The target is a helix-turn-helix transcriptional regulator from Limosilactobacillus mucosae: MKRARLRQERLERGMSYQDVANELGISSVYVRKIESGDRNPGFVTALRFGNLFGVGAKELFPDIFLQAYDTKRTKKGEKNGKR

The starting binder is an antibody Fv: VH: QVQLPESGPRLVKPSETLSLTCSVSGESISNDEDQWTWIRQHPGKGLEWIGNINNDGTTVYSPSLKTRLTISIDTSKNQFYLRLNSATAADTAVYYCARVGEIPFLGGIDTDAMDVWGQGTTVTVSS VL: DIVMTQSPLSLPVTPGEPASISCRSSQSLLSILGILVLDWYLQKPGQSPQLLIYLASNRLSGVPDRFSGSGSGTYFTLKISRVEAEDVGVYYCMQNLQFPPTFGQGTKVEIK

Modelled complex:
């Protein structure tokens, strides 16, 4: 489950999708789709999830931010490697 | 292309309710990714965010206006609305509606920004 | 609320010359991911505001490359390398790190 931490933090607080939606100013359907991985949050929305749960966005959204980090590392390595 | 014309009375008497409509065209407001926004522009003070609403009616309001403010949505009409009770001269402004949409940022993620604005409508609160 | 302060409030320019607008925030706009959460808007005369730069340094599609944004922590700059007549208007910075989003008071750029 690529966003298991997101689900875990919500359930540990006893929050519904609507409860999260109210805190973040987004729709409850969007919260559900973000948690399931059917949709990606925008960057600002991802940060707001992090603030809500007190957990860094990289841990909540590893499929998004670890890929972006890996892309930056790959481009940096390509520059250094001159291949 | 998305358009967001604002409409409503241009003159409001003090203590009465300011009411505006944003009519969205070119996109359904029933989609669950976008947020719909009211912003106002005061003479000499610049821009002020009023609040957001989503397709399911979830709102976030400016703390300074929250006690007088209602934003609502009618997805069947593709419209969302602003009501500001107990109007005063300080509410005189140009009112804009806007979309918080997704803009490409990093590979695999977008950012959220007010990427489409209405043309604005001037509301004067005066006796 | 995060207070945004712009400087200068009025900026007369000569076409072809560079221009620079500053924006200062009352607290850091640096997110935990190392990205500055500040947007720039331009309101041309008689028009609505339009998004110009997002997340401090990213130009919206269609914005000319003479516009560039930069910043650190609490201090941000929008630069126009060679001002053109269509660049006149009021420029606003806006922080979007915390609710409520808040704007600077605007910088009016006009031809002198």

Binder residues carry H: for the heavy chain or L: for the light, and target residues have no prefix. Numbering runs sequentially along each chain. All structures and binding effects here come from computed models of the complex, with nothing measured.

The site spans several helices and the loops between them. CDR-H1 and CDR-H2 face a largely polar stretch around Ser27, Tyr30 and Arg39. CDR-H3 reaches the start of a helix at Phe43, Val44 and Thr45, which the light chain follows to Leu47 and Arg48. Each candidate is compared with the baseline, the best design so far.

What does H:Asp56→Gln do in CDR-H2, where the aspartate rests against Ser27 and hydrogen-bonds to the backbone and side chain of Ser28?

Prediction: Computed binding is essentially unchanged, and the baseline stays. Glutamine makes the same contacts, which suggests that they do not require a negative charge.

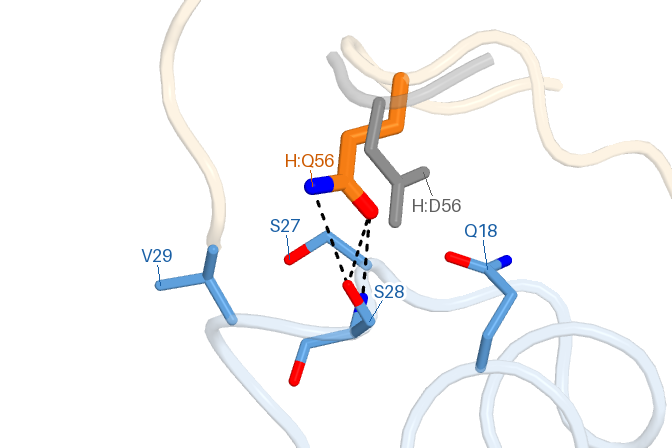
H:Asp56→Gln near Ser27 and Ser28, with the old side chain gray, the new one orange and target residues blue. The close-ups each come from a single predicted structure, whose polar contacts are dashed; the discussion ignores those that don't recur across predictions.

In CDR-H1, H:Glu33 lies against Tyr30 and Arg39 and forms a salt bridge with the latter. What follows from H:Glu33→Tyr?

Prediction: Computed binding goes up sharply, and this candidate becomes the baseline. Tyrosine touches Tyr30, Arg39 and Arg83, while H:Glu102 takes up a salt bridge to Arg39. The ring probably offers these aromatic and arginine side chains a broader surface, with the charge pairing supplied from elsewhere.

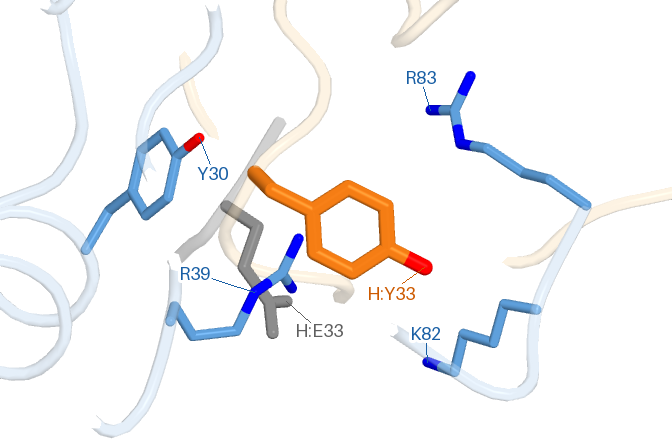
H:Glu33→Tyr with Tyr30, Arg39, Lys82 and Arg83.

How does H:Phe105→Asn fare, replacing a CDR-H3 ring that leans on Phe43?

Prediction: It scores far below the baseline and is dropped. Asparagine finds no lasting contact with the target. A small polar amide is probably a poor substitute for the hydrophobic cover that phenylalanine gives Phe43.

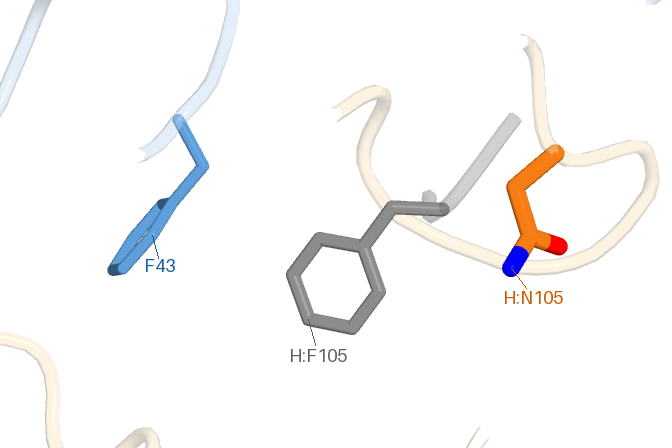
H:Phe105→Asn beside Phe43.

H:Asp115, also in CDR-H3, has no stable contact with the target. Does H:Asp115→Glu matter?

Prediction: The mutation is computed to be unfavorable, so aspartate stays. Glutamate makes no steady contact either, but H:Ile109 loses touch with Gly42, and H:Asp112 loses a hydrogen bond to the Val44 backbone. The extra methylene may act indirectly, by altering how the loop sits.

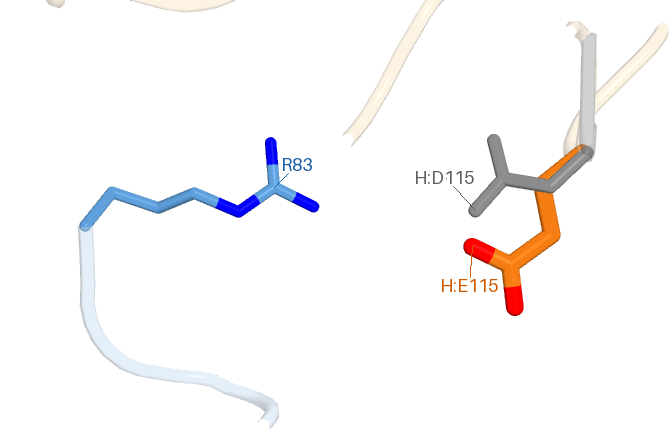
H:Asp115→Glu, shown with Arg83.

In CDR-H2, H:Asn54 hydrogen-bonds to the Gly25 backbone and nestles against Ile26 and Ser27. What happens with H:Asn54→Asp?

Prediction: Computed binding goes down, and the baseline holds. The binder shifts, with aspartate forming a salt bridge to Arg39 and touching Lys82, while H:Asp32 loses Ser27, Val29 and Lys33. Aspartate lacks the amide's hydrogen-bond donor, which may be what anchors this position to Gly25.

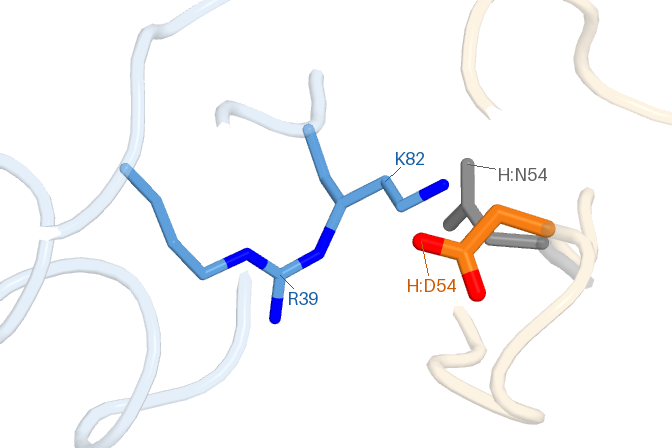
H:Asn54→Asp with Arg39 and Lys82, the old binder laid onto the new pose.

And H:Asn54→Gln, which puts a longer amide in place of the one bonded to Gly25?

Prediction: This candidate underperforms in silico and is set aside. The pose moves, glutamine only grazes Tyr30 and Arg39, and H:Asp32 loses the same partners. Taken together, the two substitutions suggest that the position needs both an amide and the shorter reach of asparagine.

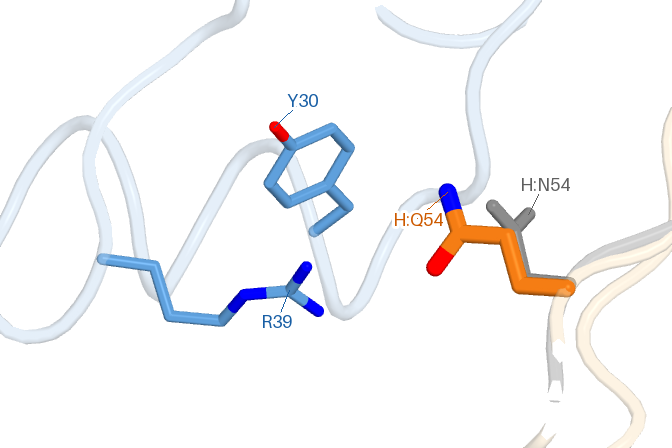
H:Asn54→Gln with Tyr30 and Arg39, the old binder superimposed on the new pose.

What comes of H:Asn31→Trp, at a CDR-H1 position with no consistent target contact?

Prediction: It is predicted to impair binding and is not kept. Tryptophan reaches Arg39, but H:Tyr33 loses that residue, and H:Asp32 parts from Ser27 and Val29. The bulky ring seems to gain its contact at its neighbors' expense.

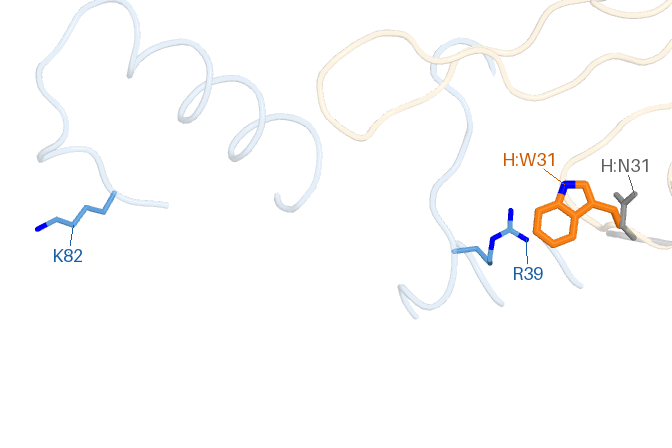
H:Asn31→Trp with Arg39 and Lys82.

H:Asn55 in CDR-H2 only brushes Ser27. How does the complex respond to H:Asn55→Pro?

Prediction: The candidate scores below the baseline, which stands. Proline has no steady partner. Although hydrogen bonds appear elsewhere, H:Asp32 loses Ser27 and Val29, and H:Tyr33 loses Tyr30. Proline's constrained backbone may reshape the turn and disturb the adjacent CDR-H1.

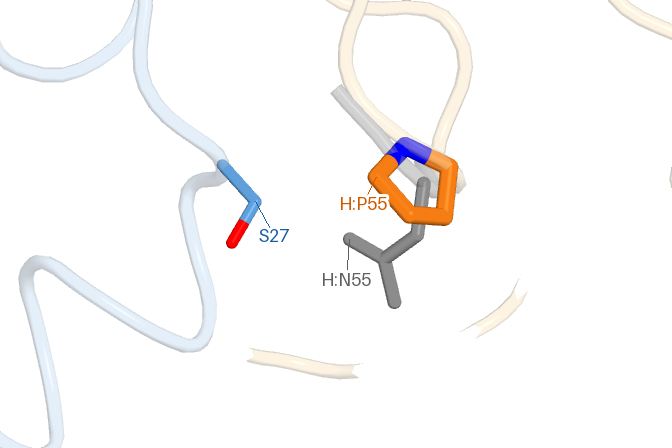
H:Asn55→Pro beside Ser27.

In CDR-L3, L:Asn96 hydrogen-bonds to Arg48 through both backbone and side chain. What is the effect of L:Asn96→Met?

Prediction: It is predicted to improve binding greatly, and it joins H:Tyr33 in the baseline. Methionine keeps only the backbone bond. Nearby, L:Ile32 replaces L:Leu33 against Phe43 and Leu47, and H:Asp112 gains a bond to the Phe43 backbone. Methionine's own contacts do not explain the gain, though a nonpolar side chain may help the surrounding loops settle.

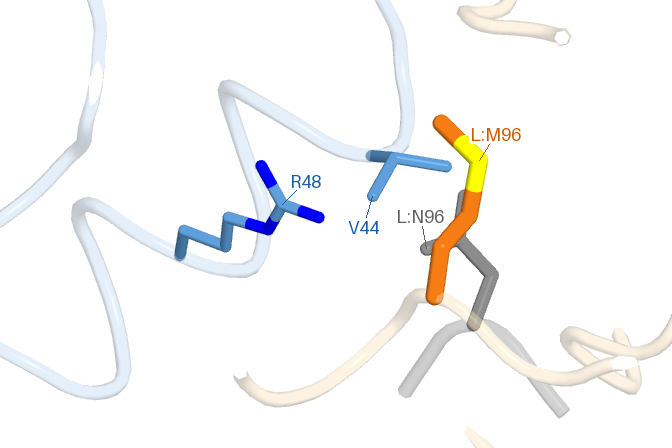
L:Asn96→Met with Val44 and Arg48.

H:Asp112 in CDR-H3 sits against Gly42 and Val44, hydrogen-bonding to the backbones of Phe43, Val44 and Thr45 and to the Thr45 hydroxyl. Where does H:Asp112→Tyr lead?

Prediction: Computed binding goes down steeply, and aspartate is retained. Tyrosine touches Gly42 and bonds to Tyr30, which loses its bond with H:Glu102. The first turn of a helix exposes backbone NH groups that suit a compact carboxylate, and tyrosine probably cannot supply that cap.

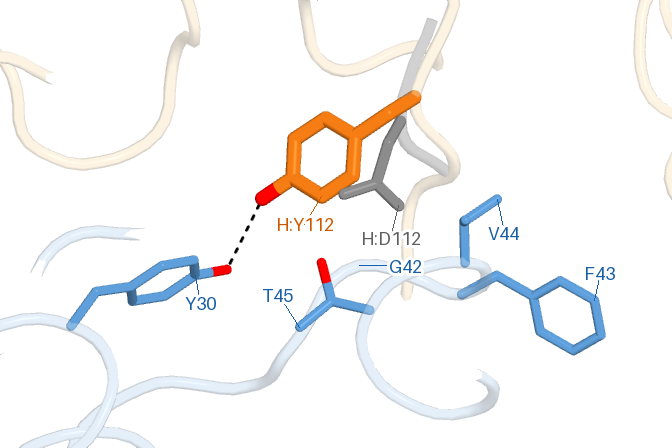
H:Asp112→Tyr with Tyr30 and Gly42 through Thr45.

What about L:Leu97→Glu in CDR-L3, where leucine contacts Leu47 and its backbone bonds to Arg48?

Prediction: The candidate scores level with the baseline and is not adopted. Glutamate preserves both interactions. The backbone bond needs no particular side chain, and glutamate's methylenes may be enough for Leu47.

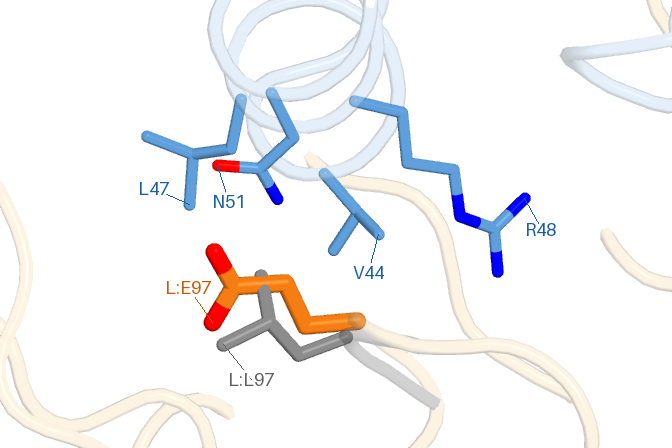
L:Leu97→Glu with Val44, Leu47, Arg48 and Asn51.

Back at the CDR-H3 ring that meets Phe43, what does H:Phe105→Trp bring?

Prediction: The mutation is computed to be neutral, so phenylalanine remains. Tryptophan also lies against Phe43. Set beside the asparagine result, this suggests that an aromatic surface matters here, while enlarging it adds little.

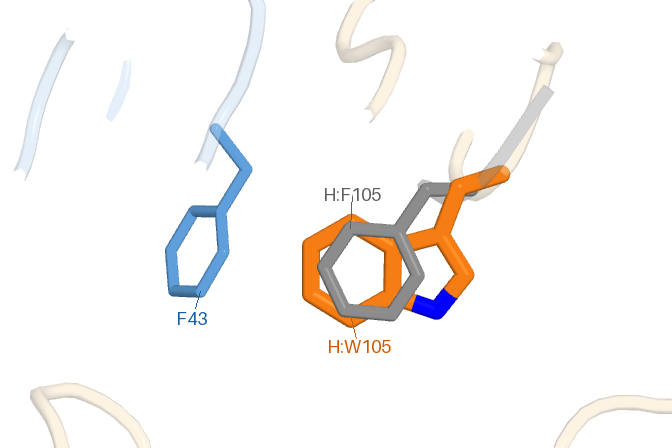
H:Phe105→Trp beside Phe43.

H:Thr111 in CDR-H3 makes only glancing contact with Gly42, Phe43 and Val44. How does H:Thr111→Glu compare?

Prediction: Computed binding hardly moves, and the baseline is unchanged. Glutamate touches Val44 and bonds to the backbones of Phe43 and Val44, but H:Asp112 loses those very bonds, and H:Asp32 loses its salt bridge to Arg39. The neighboring carboxylates appear to compete for one helix end.

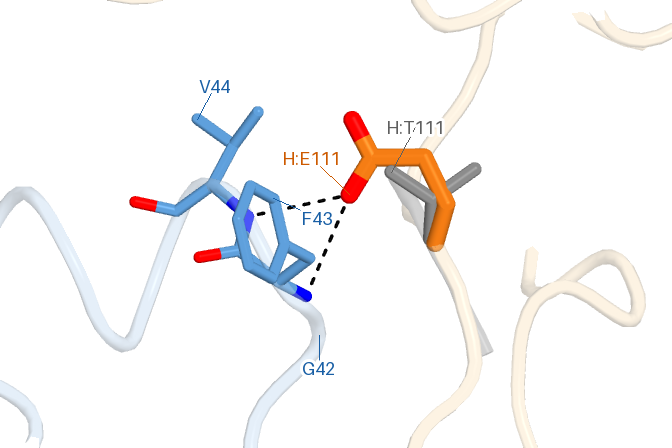
H:Thr111→Glu with Gly42, Phe43 and Val44.

L:Met96 holds Arg48 through its backbone. Does L:Met96→Leu make a difference?

Prediction: The two perform alike in silico, and methionine is carried forward. Leucine keeps the same bond, consistent with nonpolar character counting for more here than exact shape.

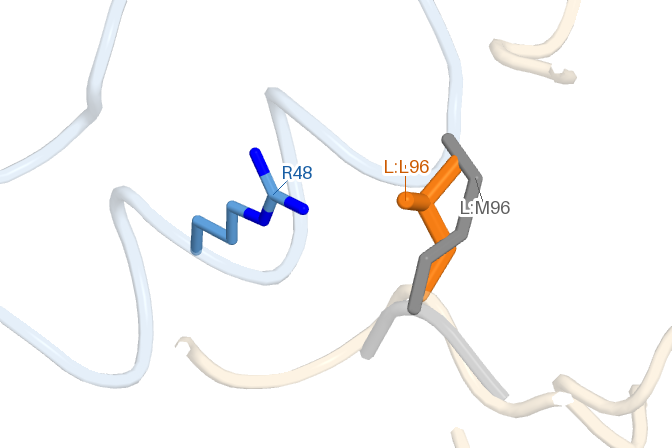
L:Met96→Leu beside Arg48.

H:Tyr33 now rests on Tyr30 and Arg39. With L:Met96 in place, what does the reversal H:Tyr33→Glu do?

Prediction: It is computed to be strongly unfavorable, and tyrosine stays. Glutamate regains the Arg39 salt bridge and touches Lys82, but the Tyr30 contact goes, as does the backbone bond from H:Asp32 to Ser27. Charge pairing apparently cannot replace the ring in this background either.

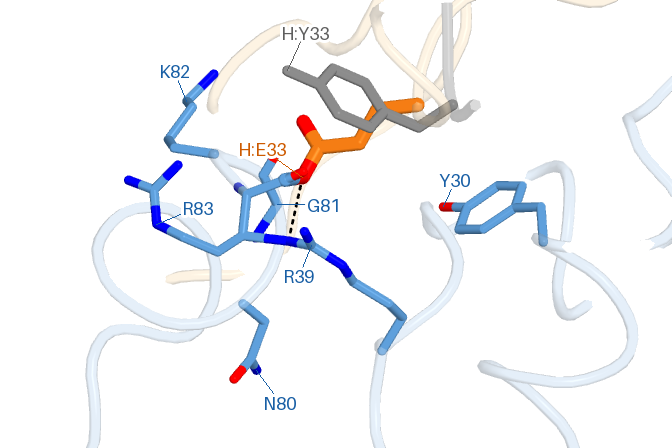
H:Tyr33→Glu with Tyr30, Arg39 and Asn80 through Arg83.

In CDR-L1, L:Ser31 lies against Leu47. What if L:Ser31→Gly removes its side chain?

Prediction: Computed binding stays about where it is, and serine is kept. Glycine scarcely reaches Leu47, while L:Ile32 picks up Ala57. Either the serine contact contributes little or the new one offsets its loss.

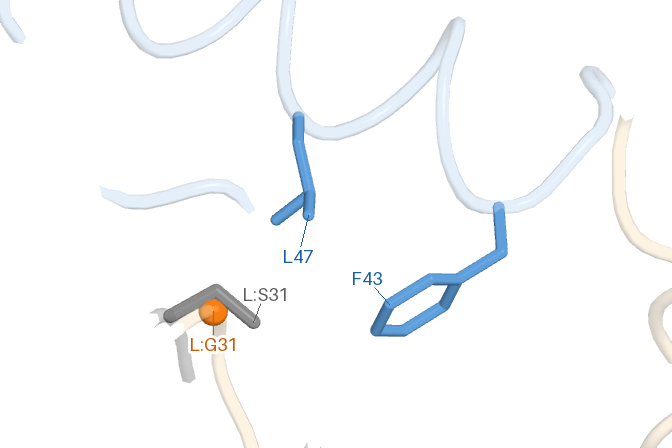
L:Ser31→Gly with Phe43 and Leu47.

How does H:Asp112→Trp turn out, replacing the aspartate bonded to Phe43, Val44 and Thr45?

Prediction: It underperforms the baseline by a wide margin in silico and is discarded. The modelled complex is too uncertain for its contacts to be read. As with tyrosine, added bulk and loss of the helix cap are plausible causes.

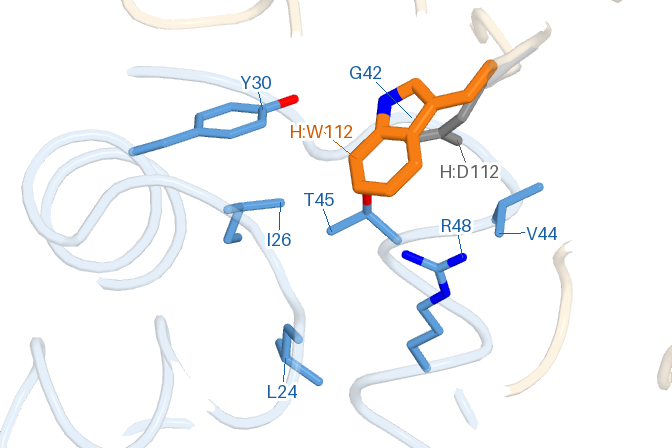
H:Asp112→Trp with target residues including Tyr30, Gly42, Val44 and Thr45.

What happens when H:Tyr33→Asn puts a small neutral amide in place of the ring against Tyr30 and Arg39?

Prediction: The candidate scores far below the baseline, so tyrosine remains. Asparagine merely skims Lys82, and the binder shifts, with H:Asp32 losing Ser27 and Lys33 and H:Asn54 losing its bond to Gly25. Since both a charged and a neutral replacement fall short, tyrosine's advantage probably comes from its ring and goes beyond removing a charge.

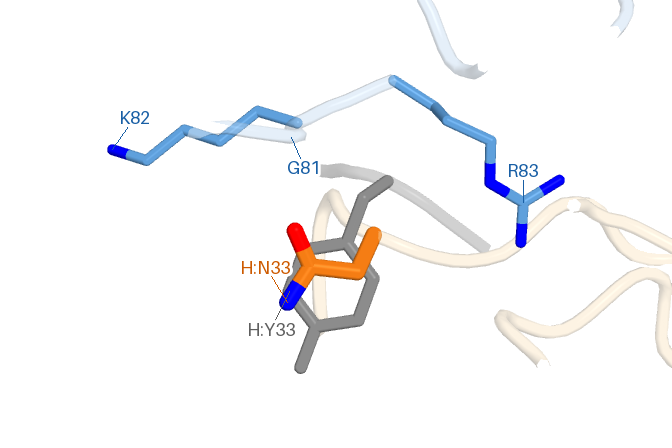
H:Tyr33→Asn with Gly81, Lys82 and Arg83, the old binder laid onto the new pose.

The best design overall carries H:Glu33→Tyr and L:Asn96→Met. Its modelled interface is confident, and its computed binding is far above that of the start.

Its sequence is: VH: QVQLPESGPRLVKPSETLSLTCSVSGESISNDYDQWTWIRQHPGKGLEWIGNINNDGTTVYSPSLKTRLTISIDTSKNQFYLRLNSATAADTAVYYCARVGEIPFLGGIDTDAMDVWGQGTTVTVSS VL: DIVMTQSPLSLPVTPGEPASISCRSSQSLLSILGILVLDWYLQKPGQSPQLLIYLASNRLSGVPDRFSGSGSGTYFTLKISRVEAEDVGVYYCMQMLQFPPTFGQGTKVEIK

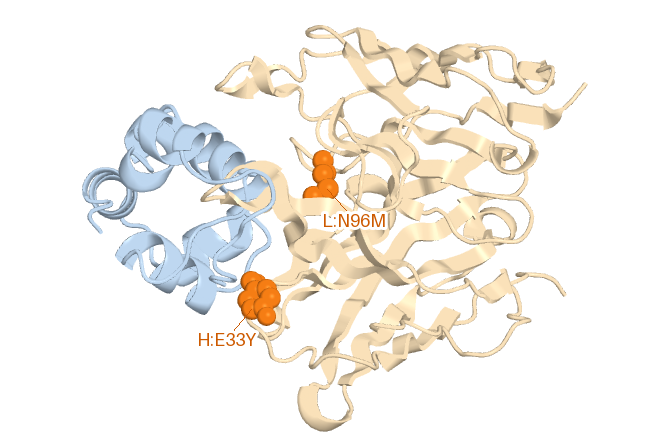
The whole final complex, with the target pale blue, the binder pale orange and the side chains that differ from the start as orange spheres.

What, then, does this target want from a binder? The predictions favor an aromatic ring at H:33 against Tyr30 and Arg39, and a compact carboxylate at H:112 capping the helix that begins at Phe43. Around Phe43 itself they favor hydrophobic cover, with phenylalanine or tryptophan at H:105, accompanied in the model by H:Ile109, L:Ile32, L:Ile35 and L:Leu55. At L:96 they prefer nonpolar methionine or leucine, leaving the backbone to bond with Arg48. On the polar side they favor asparagine at H:54 beside Gly25, in a pose that lets H:Asp32 reach Ser27 and Lys33. Positions H:56, H:111, L:31 and L:97 each tolerate the one alternative tried.

The predictions argue against small polar residues at H:33 or H:105, glutamate at H:33, large rings at H:31 or H:112, and a change of charge or length at H:54. They also disfavor proline at H:55 and a longer acid at H:115, positions that hardly meet the target but may shape the loops that do. A new salt bridge or hydrogen bond is best weighed against the contacts it displaces.